The target was a DUF5625 domain-containing protein from Morganellaceae.

Target sequence: MSHSGQSVEFNFELSKRKAGDYQFALLLDKGNDYEEMKRRLDLFGDINKDGIVTPISLQIVKDGTIFFDEKINAGGLGWGQSFDYEGRRINMAVRNIKILELPPGRYSAVITTLENVPAFNGIESFVELTYFNPKI

Starting binder sequence: DFIEELKEEFNVTSIKLKDDDILEIFADFDEDDADYNSLLLQNKVKDHVPEGFEIRIYYRDKNGKFRFVRIWPKDSEIKKL

The two are predicted to dock like this:
């Protein structure tokens, strides 16, 4: 995520049963090497430490009408996440963008990077939409 | 036994099954190396859990805050930037 203007789009429909709290998050690859992981975590920050912020635009359209449209300086970390991508296990830091209560409806959400972040060159990044369960 | 290995190697204190498809693992890592130990534990467990499960590893971070990592999170949609 080293360039501005990169974007992803989520299209989804929520029934009454699936409505609730959802999180949009930035996922930042921590790598697999001890020293590189330490270096990257210093860049990413922590719960109470923003690290190097990533300016993001989040626009959500619900049933054809703008539901949410904000610019967010995403910073810090919440928790970790791991998944398989292209046959590799990727160990990610999770950076919150926004947690929103989403009522039933048809949604289009677009997340766009607003600035170059050269410090993150070579670090794979993803955007995630997930049901948010605040209990651990 | 694999569960005893987890308890001995990673100081795993509890393992729980939630909703029939979420395995919750609690570990008391060294705070200074918690994130790295989390990675090592993830790599250890990945081949021993049935397909379709989400794994959650809970630990304390370097600030003493309760944290977790989700492996194969369910109901999650991910797109590369």
């Amino acid at each position: 995520m080293s360039h501005s203007g990169q974007s992803v789009e989520f299209n989804f429909e929520l029934s009454k049963r699936k409505a609730g709290d959802y999180q949009f998050a930035l996922l930042l690859d921590k790598g697999n090497d001890y020293e590189e992981m330490k270096r990257r975590l210093d860049l990413f920050g922590d719960i109470n430490k923003d690290g190097i912020v990533t300016p993001i635009s989040l626009q959500i359209v619900k049933d054809g009408t703008i539901f949410f449209d904000e610019k967010i300086n995403a910073g810090g970390l919440g928790w970790g996440q791991s998944f398989d991508y292209e046959g590799r296990r990727i160990n990610m830091a999770v950076r919150n963008i926004k947690i929103l209560e989403l009522p039933p409806g048809r949604y289009s959400a677009v997340i766009t990077t607003l600035e170059n972040v050269p410090a993150f060159n070579g670090i794979e990044s993803f955007v995630e939409l997930t049901y948010f369960n605040p209990k651990i | 036994d694999f569960i005893e290995e987890l308890k001995e190697e990673f100081n795993v204190t509890s393992i729980k099954l939630k909703d029939d498809d979420i395995l919750e693992i609690f570990a008391d890592f060294d705070e200074d190396d918690a994130d790295y130990n989390s990675l090592l534990l993830q790599n250890k467990v990945k081949d021993h859990v049935p397909e379709g499960f989400e794994i959650r590893i809970y630990y304390r971070d370097k600030n003493g805050k309760f944290r977790f990592v989700r492996i194969w999170p369910k109901d999650s949609e991910i797109k590369k930037l």

All structures were predicted, and whether a change strengthened, weakened or preserved binding was decided by computation rather than measurement.

## Trial 1: position 63

With aspartate in place of the binder's Asn63, the models suggested much the same binding as the starting design, which remained the current lead. This loop residue had only grazed the target's Asp46. Aspartate brought a like charge close by, apparently at little cost in so marginal a spot.

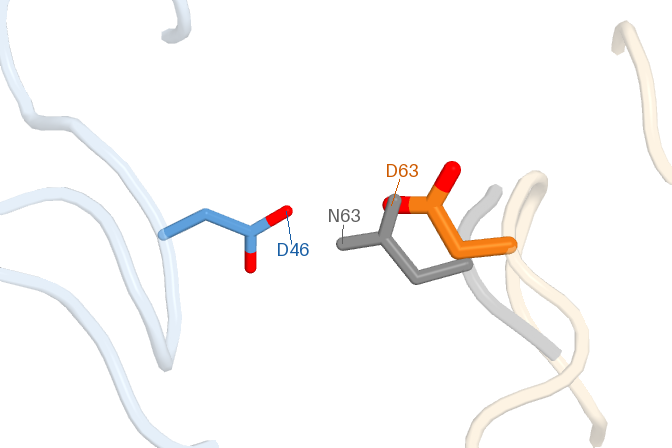
Aspartate in place of Asn63 near Asp46, with the old side chain gray, the new one orange and target residues blue. Throughout, dashed lines are the polar contacts of just the one model drawn; some don't hold up in repeat predictions, and the text doesn't count them.

## Trial 2: position 39

The variant with arginine in place of Leu39 showed poorer predicted binding and was dropped. From the binder's second helix, leucine had rested against the target's Asn32, Met37 and Asn91. Arginine added a hydrogen bond to Asn32 but left Met37, and the binder's Lys65 and Arg67 also lost contacts. The new bond apparently did not repay these losses.

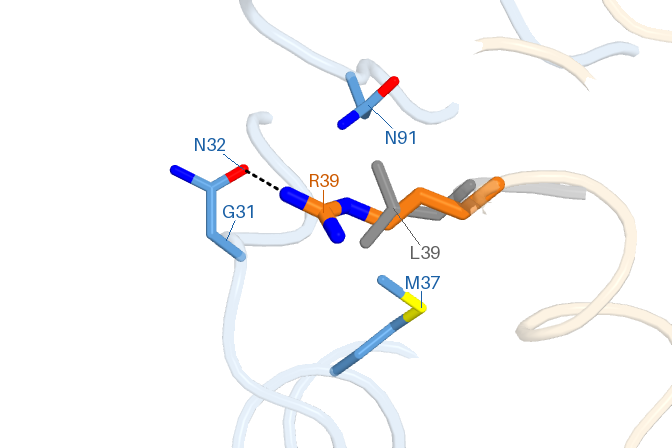
Arginine in place of Leu39, with the target's Gly31, Asn32, Met37 and Asn91.

## Trial 3: position 70

The predicted effect of proline in place of Arg70 was a large reduction in binding, and it was rejected. Arg70, in the binder's fourth strand, had paired its backbone with the target's Gly80 and Ser82 and hydrogen-bonded to Thr130. The variant could not be placed reliably on the target. Proline has no amide hydrogen to donate, so it probably disrupted the strand pairing.

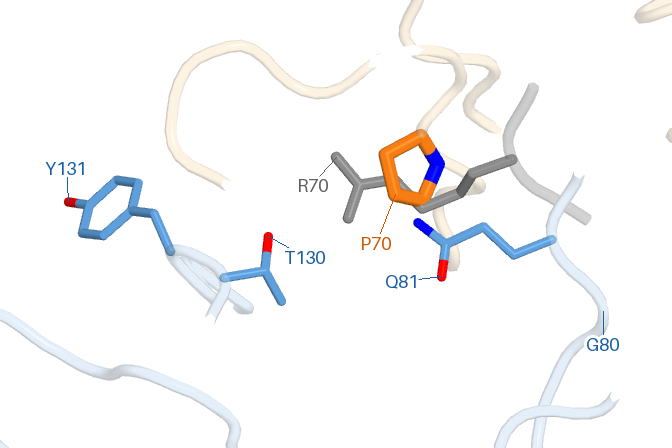
Proline in place of Arg70, with the target's Gly80, Gln81, Thr130 and Tyr131.

## Trial 4: positions 36 and 46

When tryptophan in place of Tyr36 and alanine in place of Lys46 were introduced, predicted binding improved, and this became the current lead. Both sat in the binder's second helix. Tryptophan kept tyrosine's contacts with the target's Tyr34 and Met37 and spread onto Asn32 and Asp33. Alanine still touched the target's Arg89 but removed a positive charge beside it, and the binder's Asn43 gained a hydrogen bond to that arginine. Broader packing and reduced repulsion were both plausible causes.

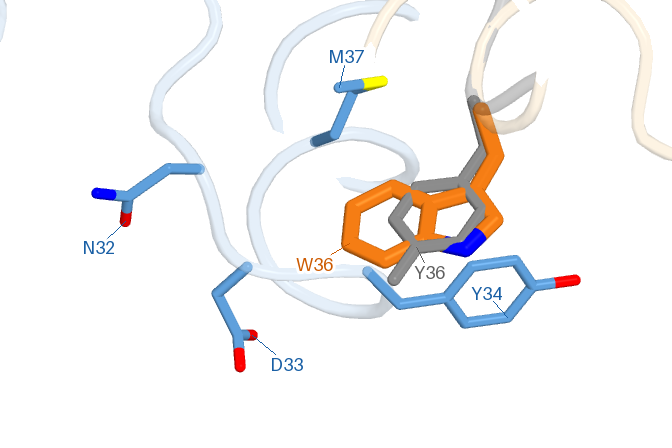
Tryptophan in place of Tyr36, with the target's Asn32, Asp33, Tyr34 and Met37.

## Trial 5: positions 70 and 81

With leucine in place of Arg70 and isoleucine in place of Leu81, predicted affinity came out even with the current lead, which was retained. Leucine preserved the backbone pairing with the target's Gly80 and Ser82, suggesting that the main chain mattered most here. At the binder's C-terminus, isoleucine still lay against the target's Val8, Thr113 and Val127, exchanging Met1 for Gln6 and Phe126.

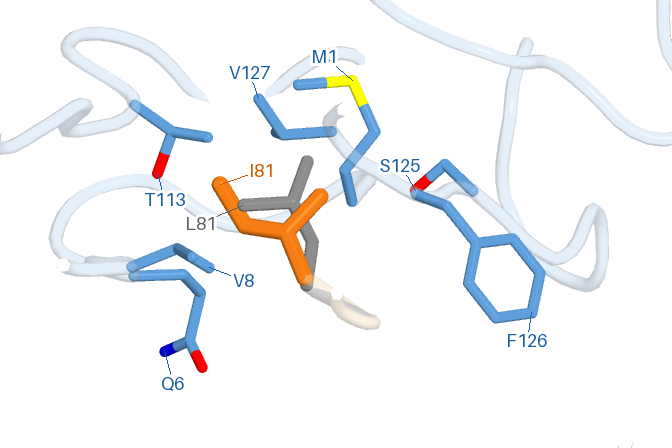
Isoleucine in place of Leu81, with the target's Met1, Gln6, Val8, Thr113, Ser125, Phe126 and Val127.

## Trial 6: positions 72 and 77

With glycine in place of Trp72 and isoleucine in place of Glu77, the binder was expected to bind less avidly, so neither was kept. Trp72, in the loop after the fourth strand, had paired with the target's Ser82, covered Phe83 and Asp84, and hydrogen-bonded to Asp84. Glycine only brushed Ser82. Isoleucine, in the fifth strand, retained glutamate's contacts with the target's Phe10 and Leu129, making the missing indole the likelier cause.

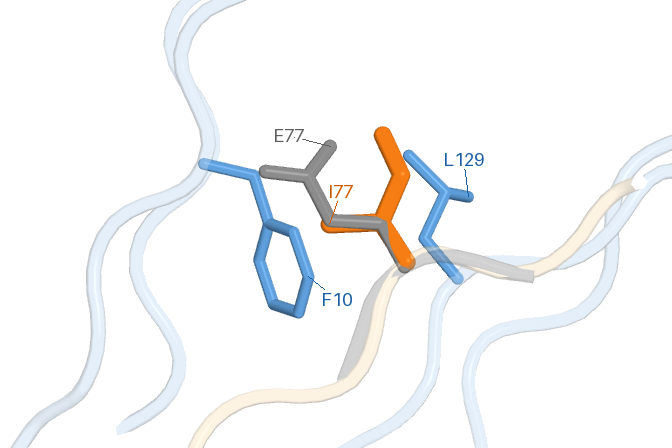
Isoleucine in place of Glu77, with the target's Phe10 and Leu129.

## Trial 7: positions 66 and 75

The variant with valine in place of Phe66 and asparagine in place of Asp75 showed essentially unchanged predicted binding, and the current lead stood. Valine, in the fourth strand, still reached the target's Ile136. Loop residue 75 held the target's Thr130 and Tyr131 through its backbone, which asparagine did equally well.

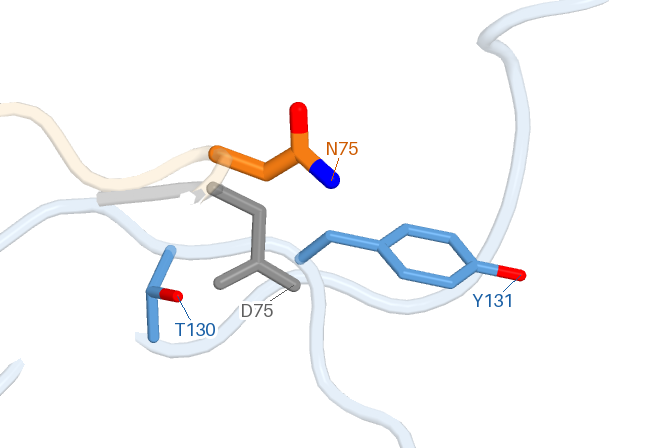
Asparagine in place of Asp75, with the target's Thr130 and Tyr131.

## Trial 8: positions 67 and 72

The computed effect of isoleucine in place of Arg67 and methionine in place of Trp72 was a reduction in binding, and both were discarded. Isoleucine, in the fourth strand, gave up arginine's salt bridge to the target's Asp46 and hydrogen bond to the Gly78 backbone. Methionine kept the pairing with the target's Ser82 but lost Phe83 and Asp84. Either change could have been responsible.

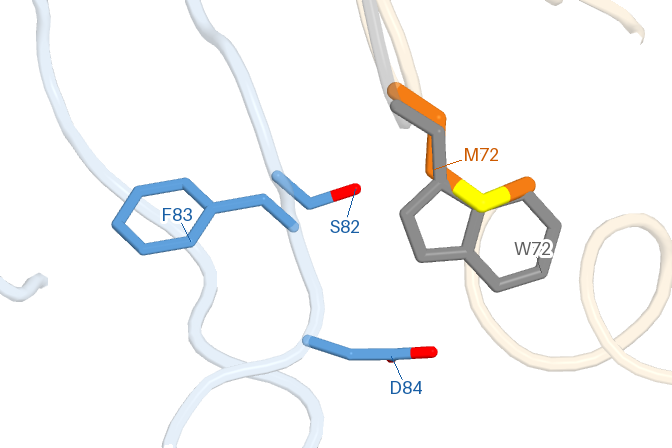
Methionine in place of Trp72, with the target's Ser82, Phe83 and Asp84.

## Trial 9: positions 66 and 70

When alanine in place of Phe66 and proline in place of Arg70 were introduced, modelled binding weakened, and the pair was dropped. Alanine no longer reached the target's Ile136. Proline touched the target's Gln81 and kept the backbone bond to Ser82 but lost that to Gly80, consistent with its missing amide hydrogen. The binder's Arg67 also lost its salt bridge.

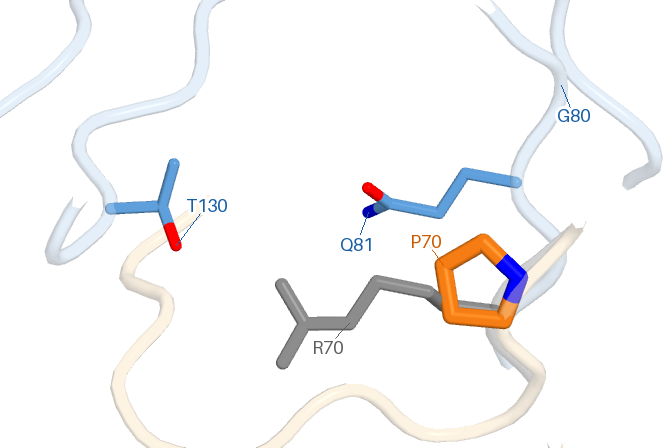
Proline in place of Arg70, with the target's Gly80, Gln81 and Thr130.

## Trial 10: positions 39 and 76

With lysine in place of Leu39 and threonine in place of Ser76, predicted affinity matched the current lead, which stayed. Lysine left the target's Met37 but hydrogen-bonded to Asn32, Asn91 and the Gly31 backbone, perhaps compensating. Threonine, in the fifth strand, kept serine's hydrogen bond to the target's Thr130 but not to Glu128.

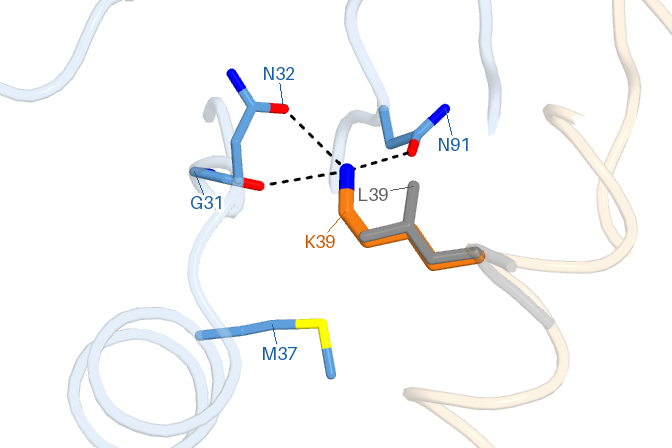
Lysine in place of Leu39, with the target's Gly31, Asn32, Met37 and Asn91.

## Trial 11: position 71

With valine in place of Ile71, the binder was predicted to bind more avidly, and this became the current lead. Both side chains sat against the target's Ser82 from the fourth strand, so direct contacts did not explain the gain. The neighbouring Trp72 now reached the target's Arg89, while the binder's Asp75 lost its pairing with Tyr131. The smaller residue may have let the loop settle differently.

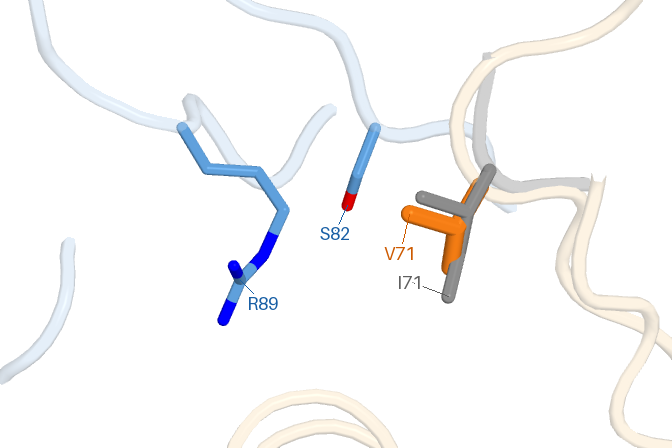
Valine in place of Ile71, with the target's Ser82 and Arg89.

## Trial 12: positions 42 and 68

The variant with tyrosine in place of Gln42 and histidine in place of Phe68 showed poorer computed binding and was set aside. Gln42, in the second helix, had hydrogen-bonded to the target's Ser82 and Asn91, whereas tyrosine merely leaned on Ser82 and Arg89. Histidine, in the fourth strand, preserved the contacts with the target's Trp79 and Gly80. The lost hydrogen bonds were a plausible cause, though neither change was tested alone.

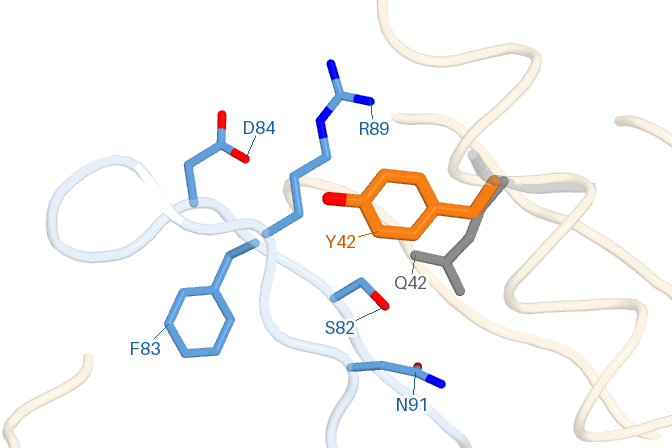
Tyrosine in place of Gln42, with the target's Ser82, Phe83, Asp84, Arg89 and Asn91.

## Trial 13: positions 68 and 76

The predicted effect of leucine in place of Phe68 and alanine in place of Ser76 was neutral, leaving the current lead unchanged. Leucine stayed on the target's Trp79 and added Lys135, but lost the backbone bond to Gly80. Alanine still touched the target's Glu128 without serine's hydrogen bonds to it and Thr130, suggesting that the hydroxyl was dispensable.

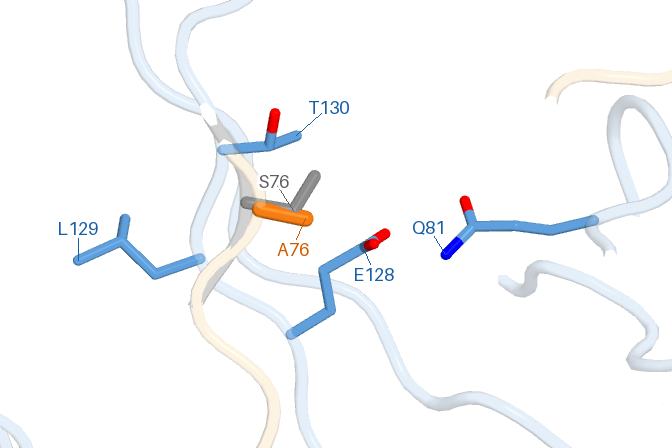
Alanine in place of Ser76, with the target's Gln81, Glu128, Leu129 and Thr130.

## Trial 14: position 39

When aspartate was introduced in place of Leu39, predicted binding weakened, and it was rejected. Aspartate formed a salt bridge with the target's Lys30 but abandoned Met37, and the binder's Gln42 lost its bond to Asn91. A short, charged side chain probably filled this partly nonpolar site poorly.

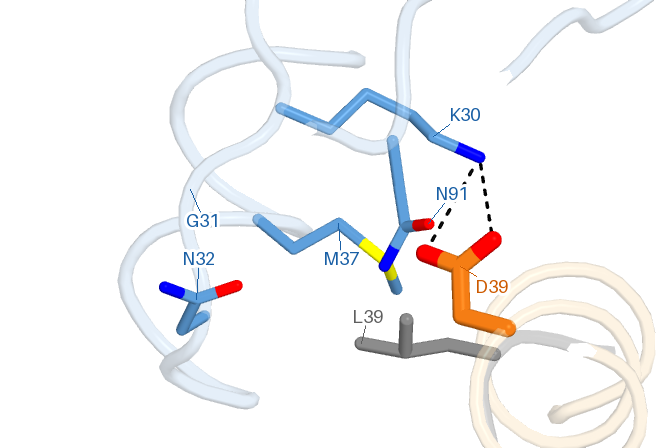
Aspartate in place of Leu39, with the target's Lys30, Gly31, Asn32, Met37 and Asn91.

## Trial 15: position 77

With isoleucine in place of Glu77 alone, predicted affinity came out even, and the current lead was kept. Packing on the target's Phe10 and backbone pairing with Leu129 both survived. This pointed further to the loss of Trp72 as the cause of the reduction in trial 6.

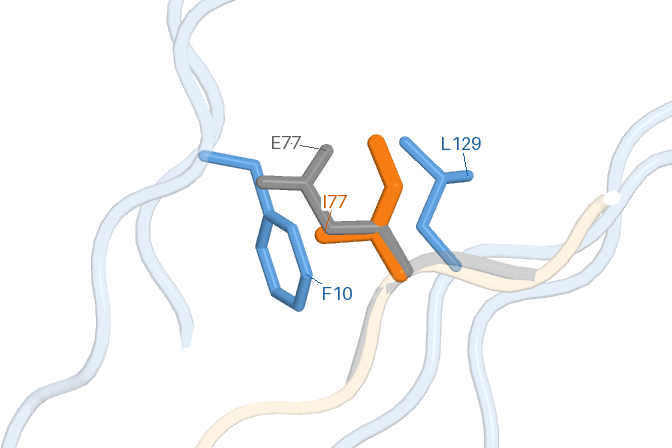
Isoleucine in place of Glu77, with the target's Phe10 and Leu129.

## Trial 16: positions 77 and 79

With isoleucine in place of Glu77 and leucine in place of Lys79, the binder was expected to bind much as before, so neither was adopted. Isoleucine again preserved its contacts. Leucine, also in the fifth strand, lost the target's Glu9 but kept Val8, Phe10 and the pairing with Val127. Neither charge seemed necessary.

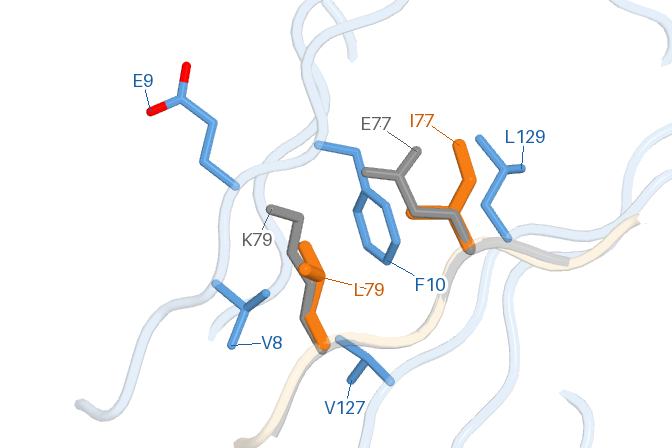
Leucine in place of Lys79 and isoleucine in place of Glu77, with the target's Val8, Glu9, Phe10, Val127 and Leu129.

## Trial 17: positions 39 and 75

The variant with lysine in place of Leu39 and phenylalanine in place of Asp75 showed poorer predicted binding and was dropped. Lysine repeated its polar contacts from trial 10. Phenylalanine traded a backbone bond to the target's Thr130 for pairing with Tyr131, while the binder's Trp72 lost Phe83 and Arg89. Lysine's earlier tolerance cast suspicion on phenylalanine, although the partner change and the current lead both differed.

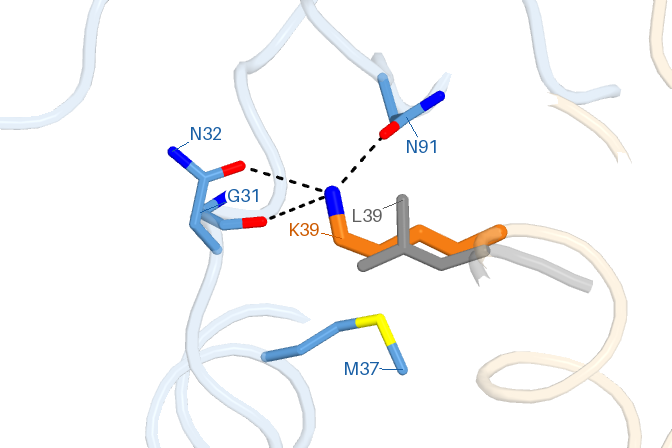
Lysine in place of Leu39, with the target's Gly31, Asn32, Met37 and Asn91.

## What the target wants

The best design came from trial 11 and carried tryptophan in place of Tyr36, alanine in place of Lys46 and valine in place of Ile71. It was predicted to bind far better than the start, with a confidently modelled interface.

Final binder sequence: DFIEELKEEFNVTSIKLKDDDILEIFADFDEDDADWNSLLLQNKVADHVPEGFEIRIYYRDKNGKFRFVRVWPKDSEIKKL

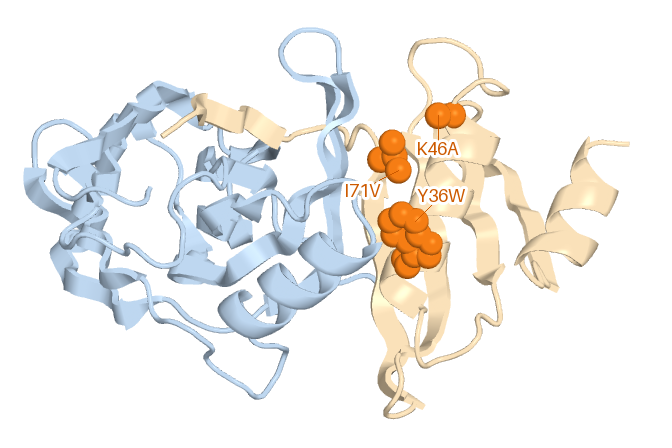
The whole final complex, with the target pale blue, the binder pale orange and the side chains that differ from the start as orange spheres.

The predictions favored backbone pairing along the binder's fourth strand, with the target's Gly80 and Ser82, and along its fifth strand and C-terminus, with Ser125, Val127 and Leu129. Side chains there were often exchangeable: binder positions 66, 68, 70, 77, 79 and 81 accepted aliphatic replacements, and 76 accepted alanine. Valine was preferred to isoleucine at 71. The binder's Ile78, against the target's Leu27, Phe83 and Phe126, was never varied.

The models also favored tryptophan at binder position 36 over the target's Tyr34 and Met37, together with alanine at 46 beside Arg89. They supported keeping the binder's Trp72 over Phe83 and Asp84, Arg67 opposite Asp46, and Gln42 bonded to Ser82 and Asn91, although this evidence came from paired changes. Leucine suited position 39 and was never bettered. The predictions argued against proline at 70, arginine or aspartate at 39, glycine at 72 and, more tentatively, a bulky aromatic at 75.